Client: Let's begin with the surface the binder covers. The target is a Bdellovibrio toxin of the RelE/ParE family, the toxin half of a toxin-antitoxin pair, and the binder is a 73-residue minibinder.
Target sequence: MIVNLQSLQIVQMDSFKKELLAFPNSTKEDLFSLIVEFLSGRRLPPTDLKIIRLNKNTRIVEFKVKDNHGNWRAISTVFQGKYLVFVYAFHKKSQKLLQKDKELIISRIARINL
Starting design: DEEEEEEELLERLERAIEAAEELLKFGRNFVSSSGGSNSEDNKRLLKRVEKIIMKFLVVRAREILEEIERELQ

Predicted complex (target, then binder):
């Protein structure tokens, strides 16, 4: 199975760009590599990527980077079958995704304007 | 026939190049998210991002050629 990179246009929300400032450059490089692998159609292990249904209408692609600085997450969603939209980036301090994180993600996805 | 197979190969390669071009556009935008960062650090990150994209293109091209070779057998 190959996910053709030509089928998805990659978009970063402004809030995601600001949050990405907190990521070390080595973490950004690792994240970029995972994004390319995902778009190439390669299967990624659960340690690198999860697809999560937050509610009936909301599914996300969670990219995971673990390094010397901790656990990092980049949250995206497929929008209108055309876009991979990055909506939230954070340094994960707890073992689970907090309800407030889920609510933020859902709110940002609802406000995608492309 | 052989002419149709050659045309298909060229189309697959063109799509791979187009994908690499889209990744480059995304990668430049991704790196520029580091606003306020050391310019030299951003240049190094951009070079690493470009290397990842070039590796993607090489891998994709090899996959296309291998698929064509299998079809010719």
């Amino acid at each position: 199975m190959i996910v053709n990179l030509q089928s998805l246009q990659i978009v970063q929300m402004d809030s995601f760009k600001k949050e990405l400032l907190a990521f070390p450059n080595s973490t950004k490089e690792d994240l970029f590599s995972l994004i390319v692998e995902f778009l190439s159609g390669r299967r990624l292990p659960p340690t690198d990527l999860k697809i999560i249904r937050l509610n009936k209408n909301t599914r996300i692609v969670e990219f995971k980077v673990k390094d010397n600085h901790g656990n990092w997450r980049a949250i995206s969603t497929v929008f209108q079958g055309k876009y991979l939209v990055f909506v939230y980036a954070f340094h994960k301090k707890s073992q689970k995704l907090l309800q407030k994180d889920k609510e933020l993600i859902i709110s940002r996805i609802a406000r995608i304007n492309l | 026939d052989e002419e149709e197979e050659e045309e298909e190969l060229l189309e697959r390669l063109e799509r791979a190049i187009e994908a690499a071009e889209e990744l480059l556009k995304f990668g430049r935008n991704f790196v520029s998210s580091s606003g306020g960062s050391n310019s030299e650090d951003n240049k190094r990150l951009l070079k690493r991002v470009e290397k990842i994209i070039m590796k993607f293109l090489v891998v994709r091209a090899r996959e296309i050629l291998e698929e064509i070779e299998r079809e010719l057998q």
What does the binder sit on?

Consultant: Mostly a greasy patch on the target's helices, with F32 at its center and L20, L31, I35 and V36 around it, plus I10 and Q12 on a neighboring strand. Polar residues rim the patch: K17, N25, K28 and E29. Two binder helices cover it. The first brings L23, F26, F30, S33 and S34; the second brings D41, L45, R48, V49, I52, I53 and F56. All of this, interfaces and binding effects alike, is estimated from modeled structures and has not been tested at the bench.

Client: Take the first design: F26K, F56Y and R60A together. On helix 1, F26 packs against the target's I10, Q12, F32 and I35. On helix 2, F56 rests on V36 and S40, while R60 has no steady contact. Do these mutations compromise recognition of the target?

Consultant: Yes, recognition is predicted to be badly compromised, so the baseline stays as the starting design. The model gives no reliable placement for the new side chains. A likely contributor is K26, which would put a positive charge where an aromatic ring sat among greasy residues, but the three mutations can't be separated.

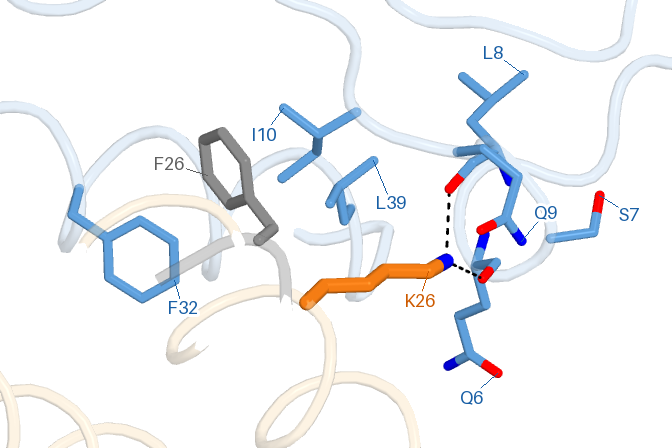
Close-up of F26K, with the old side chain in gray, the new one in orange and target residues including I10 and F32 in blue. In every panel, a dashed line is a polar contact in that particular model; some don't hold up in repeat predictions, and the text doesn't count them.

Client: Next, R15G, S33L and L45H. R15 on helix 1 has no steady target contact, S33 near the end of that helix touches K17, and L45 on helix 2 lies against K28 and E29. State how this trio alters the interaction between the binder and the target.

Consultant: The interaction is expected to be greatly diminished, and the baseline is unchanged. The new contacts can't be read with confidence. Glycine tends to loosen a helix, so R15G may play a part, but nothing here isolates it from the other two.

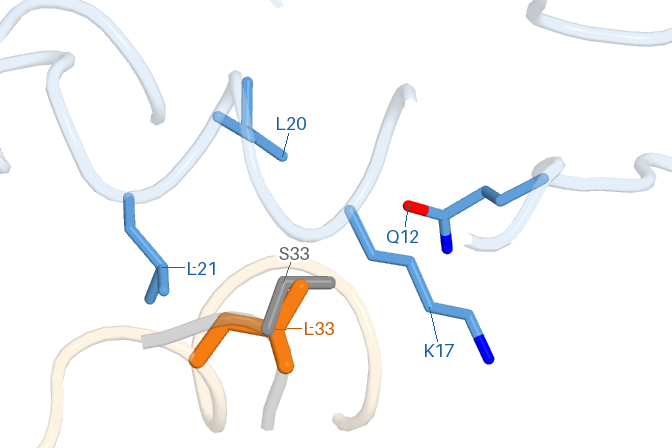
Close-up of S33L, with the target's K17, L20 and L21 among the residues drawn.

Client: Now a single mutation, F30W. F30 sits on helix 1 and packs against the target's L20, K28, L31 and F32. If the binder carried F30W, would its binding to the target get stronger?

Consultant: No, the prediction is that it would weaken sharply, so F30 stays in the baseline. W30 does reach more of the patch, adding Q12, F16 and I35, but it loses K28. L45 also lets go of K28, and S34 now bonds to that lysine through its backbone instead of its side chain. The weaker hold around K28 may outweigh the extra aromatic surface.

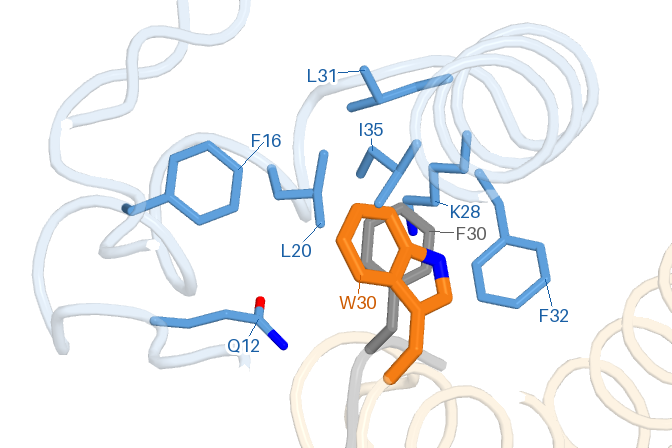
Close-up of F30W, with the target's F16, L20, K28 and F32 among the residues drawn.

Client: Then S34I. S34 is at the end of helix 1, where its side chain hydrogen-bonds to the target's K28. Before I put S34I on the order sheet, tell me: does it hurt binding to the target?

Consultant: Yes, predicted binding suffers heavily, and the baseline keeps S34. The modeled position of I34 is too uncertain to list contacts. Isoleucine is larger than serine and its side chain can't hydrogen-bond, so it probably suits a spot beside a lysine poorly.

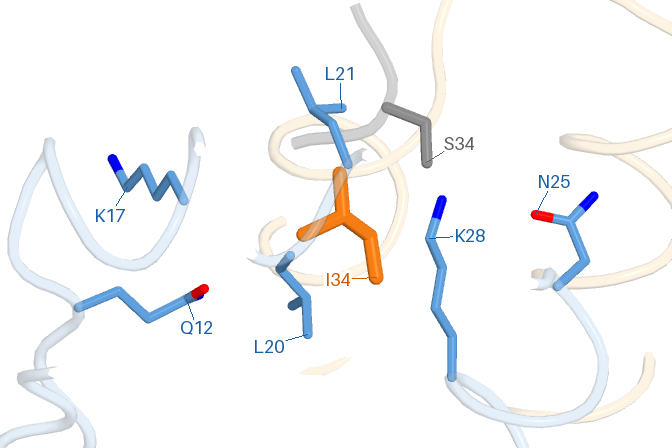
Close-up of S34I, with the target's K17, L21 and K28 among the residues drawn.

Client: L23R is next. L23 is on helix 1 and packs against the target's V36. What consequence does L23R have for the binding of the binder to the target?

Consultant: Binding becomes much weaker in the prediction, so the baseline holds. No dependable contacts emerge for R23. The probable reason is simple: arginine brings a charge to a place where leucine met a greasy valine.

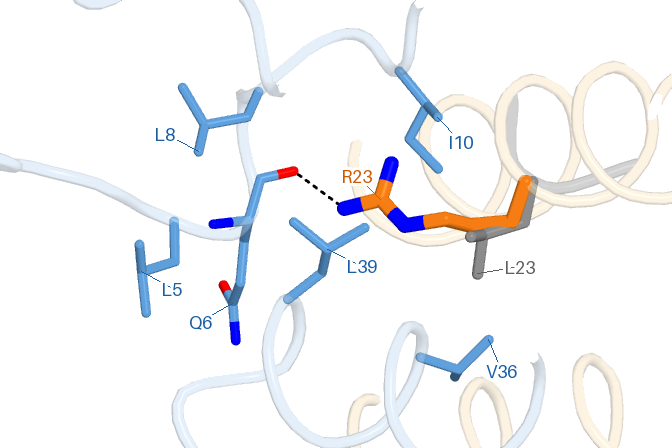
Close-up of L23R, with the target's I10, V36 and L39 among the residues drawn.

Client: The following design combines L45M, I52Q and V59I, all on helix 2. L45 covers K28 and E29, I52 packs against F32, S33 and V36, and V59 only grazes R42. Should I expect the set to boost binding?

Consultant: No, expect a steep decline, as far as the model can tell. The baseline remains the starting design. The new side chains have no trustworthy positions. I52Q is the plausible suspect, since it sets a polar group against F32 and V36, though the other two mutations were never tried apart from it.

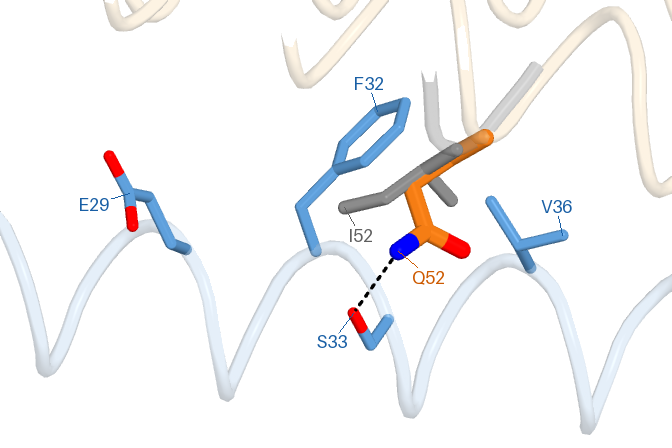
Close-up of I52Q, with the target's F32, S33 and V36 among the residues drawn.

Client: Here is R15E, alone. R15 is on helix 1 and makes no steady contact with the target. Does R15E compromise recognition of the target?

Consultant: No, recognition is predicted to improve, so R15E joins the baseline and every later design carries it. E15 makes no steady contact either, so the contacts don't explain the gain. One possibility is longer-range attraction, since the target is rich in lysine and arginine and glutamate is negative.

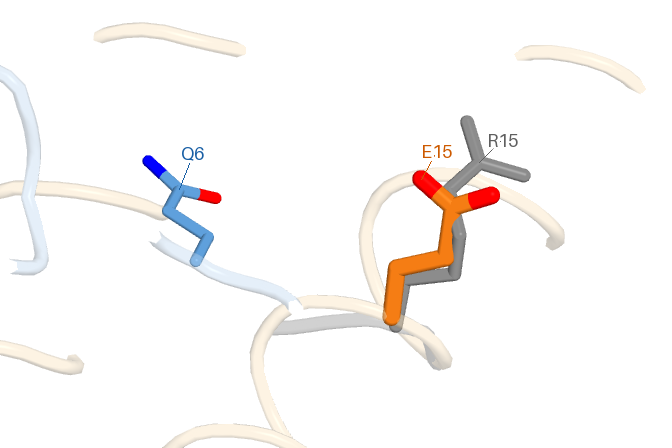
Close-up of R15E, with the target's Q6 drawn.

Client: On that new baseline, consider R12L, D41E and I53V. R12 on helix 1 has no steady contact. On helix 2, D41 now just brushes N25, and I53 packs against F32. State how these substitutions alter the interaction between the binder and the target.

Consultant: The interaction is computed to be diminished, a plain loss though not among the steepest, and none of the three is kept. E41 does hydrogen-bond to N25, V53 still meets F32, N29 gains a hydrogen bond to Q12, and F30 adds F16 and I35. Against that, L45 loses both K28 and E29, which may be what costs the design. No single mutation can be blamed.

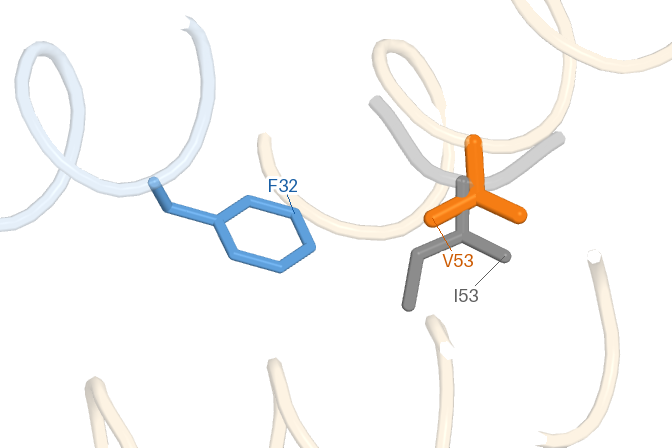
Close-up of I53V, with the target's F32 drawn.

Client: R48Y, then. R48 is on helix 2, where it packs against the target's E29 and forms a salt bridge with it. If the binder carried R48Y, would its binding to the target get stronger?

Consultant: No, it would weaken instead, and by a wide margin in the prediction. R48 stays. Y48 still lies against E29, and S34 gains a backbone hydrogen bond to K28, but the salt bridge is gone. Tyrosine has no positive charge to offer the glutamate, which is the likely reason.

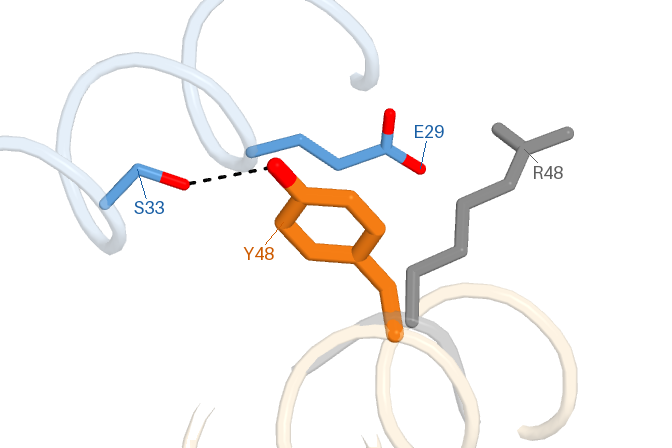
Close-up of R48Y, with the target's E29 and S33 drawn.

Client: One step along helix 2 is V49, which packs against F32. Before I put V49M on the order sheet, tell me: does it hurt binding to the target?

Consultant: Yes, binding suffers severely according to the model, and V49 stays in the baseline. M49 packs against F32 just as valine did, so the contacts don't account for so large a drop.

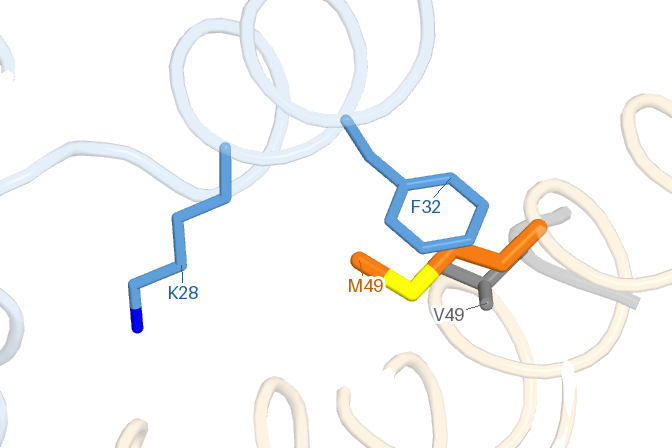
Close-up of V49M, with the target's K28 and F32 drawn.

Client: What about E22Q? E22 is on helix 1 and only skims the target's L8, Q9 and I10. What consequence does E22Q have for the binding of the binder to the target?

Consultant: Essentially none; predicted binding is about the same, and the baseline keeps E22. Q22 settles against Q9, but this is an edge position, and trading a light touch for a modest polar contact probably changes little.

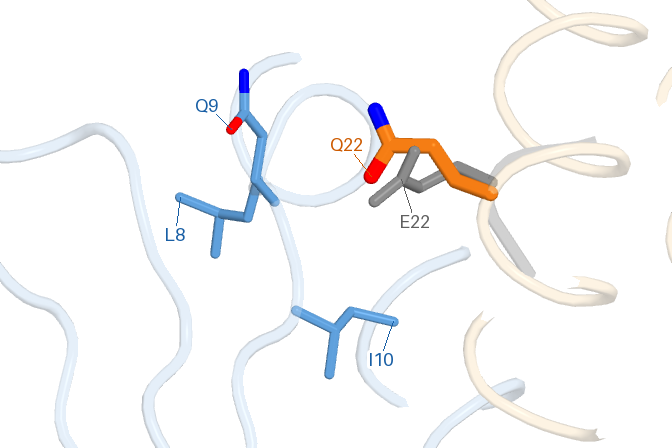
Close-up of E22Q, with the target's L8, Q9 and I10 drawn.

Client: Back to R48 and its salt bridge with E29, this time with R48Q. Should I expect R48Q to boost binding?

Consultant: No, expect a marked decline, on the model's reckoning; the baseline is unchanged. Q48 keeps touching E29, and A19 and L23 both pick up L5, yet the salt bridge disappears. Glutamine is polar but uncharged, so polarity alone doesn't seem to replace arginine here.

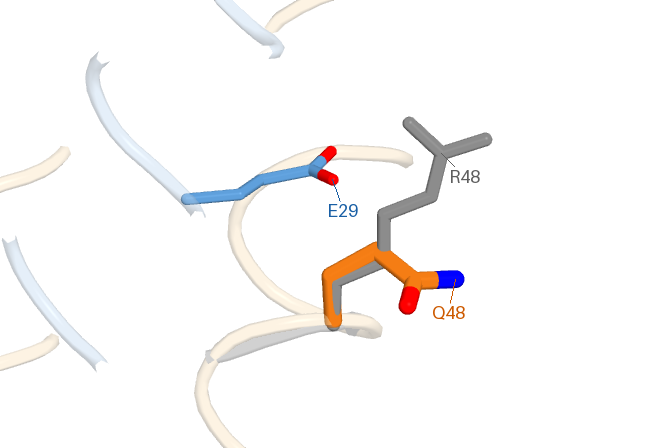
Close-up of R48Q, with the target's E29 drawn.

Client: And S34Y, where the serine hydrogen-bonds to K28? Does S34Y compromise recognition of the target?

Consultant: Yes, recognition is predicted to be strongly compromised, so S34 remains. The model can't place Y34 with confidence. Tyrosine, unlike isoleucine, can hydrogen-bond, so lost polarity can't be the whole story at this position. Both are much bulkier than serine, which suggests that space is tight.

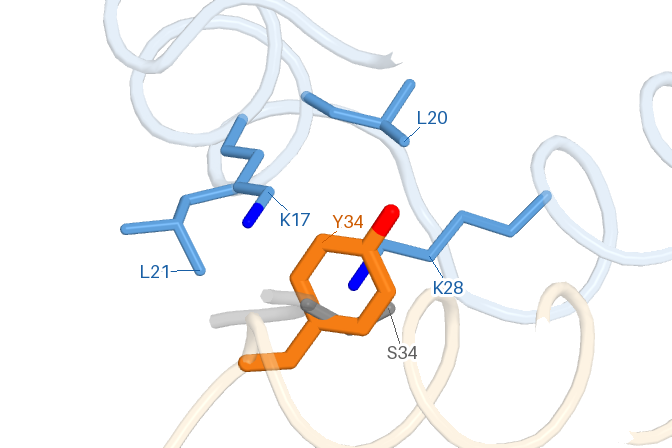
Close-up of S34Y, with the target's K17, L20 and K28 among the residues drawn.

Client: R60Y sits toward the end of helix 2, where R60 lightly brushes Q6. State how the R60Y substitution alters the interaction between the binder and the target.

Consultant: The interaction is greatly diminished in the prediction, and R60 stays. Y60 makes only faint contact with V3 and L5, while F56 gains L5. Nothing in those contacts explains the size of the loss.

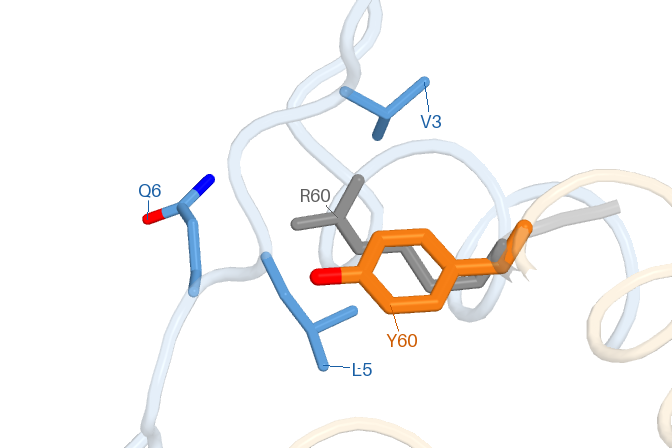
Close-up of R60Y, with the target's V3, L5 and Q6 drawn.

Client: One more replacement for the arginine that pairs with E29: R48M. If the binder carried R48M, would its binding to the target get stronger?

Consultant: No, it would weaken considerably, the model suggests, and the baseline keeps R48. M48 has no settled position. Methionine is long but uncharged, so it can't restore the salt bridge. That fits the results for tyrosine and glutamine.

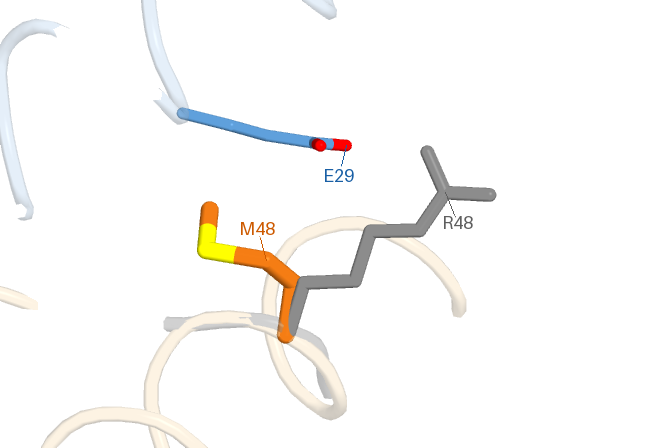
Close-up of R48M, with the target's E29 drawn.

Client: Now F26L, F30W and V49M together. F26 touches I10, Q12, F32 and I35; F30 covers L20, K28, L31 and F32; V49 meets F32. Before I put them on the order sheet, tell me: do they hurt binding to the target?

Consultant: No, the combination actually helps in the prediction, and all three join the baseline. L26 keeps I10, Q12 and F32. W30 hydrogen-bonds to Q12 and packs against F16, L20, K28, L31, F32 and I35. M49 stays on F32, and N29 gains a hydrogen bond to Q12. F30W and V49M each looked poor alone, in slightly different backgrounds, so the benefit seems to depend on the combination. Perhaps the smaller L26 makes room for the larger tryptophan, though F26L was never tried by itself.

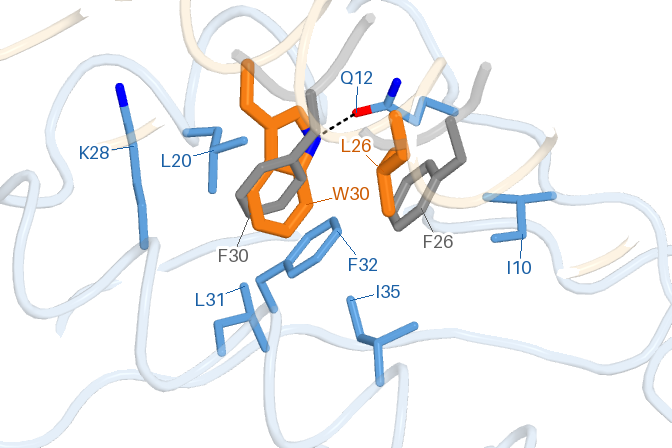
Close-up of F30W and F26L, with the target's I10, Q12, K28, F32 and I35 among the residues drawn.

Client: Where does that leave the overall best design?

Consultant: It is the starting design plus R15E, F26L, F30W and V49M, and it is predicted to bind far better than the start.
Final design: DEEEEEEELLERLEEAIEAAEELLKLGRNWVSSSGGSNSEDNKRLLKRMEKIIMKFLVVRAREILEEIERELQ

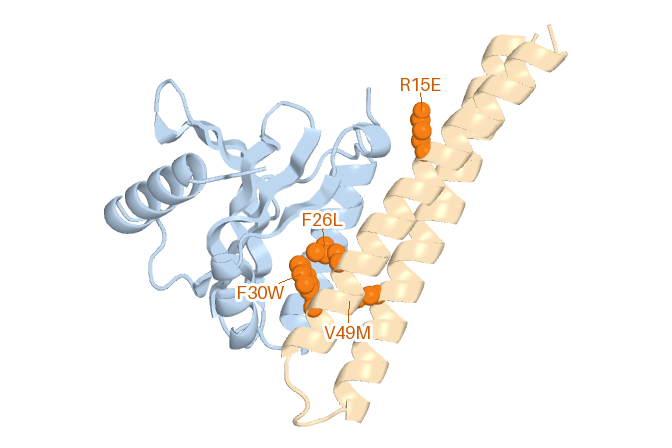
The whole final complex, with the target in pale blue, the binder in pale orange and the side chains that differ from the start as orange spheres.

Client: So what does this target want from a binder?

Consultant: The predictions favor a greasy face pressed onto the patch around F32 and V36. On helix 1 that means L23, L26 and W30; on helix 2, M49, I52, I53 and F56. Charge is a poor fit at position 23, and probably at 26, while a polar residue at 52 looks risky; those last two were tested only in company. Tryptophan at 30 is favored alongside L26 and M49, not as a lone swap.

The rim needs more specific chemistry. Position 48 should stay arginine to pair with E29, since three uncharged replacements all fared badly. Position 34 should stay small, with serine reaching K28. L45 is worth keeping over N25, K28 and E29, although it was changed only alongside other residues. N29 adds a useful hydrogen bond to Q12.

Away from the main contacts, glutamate is favored at 15 and arginine at 60, for reasons the contacts don't reveal, while position 22 tolerates either glutamate or glutamine. Avoid judging a mutation by its contact count: W30 alone touched more of the target and was still predicted to bind worse.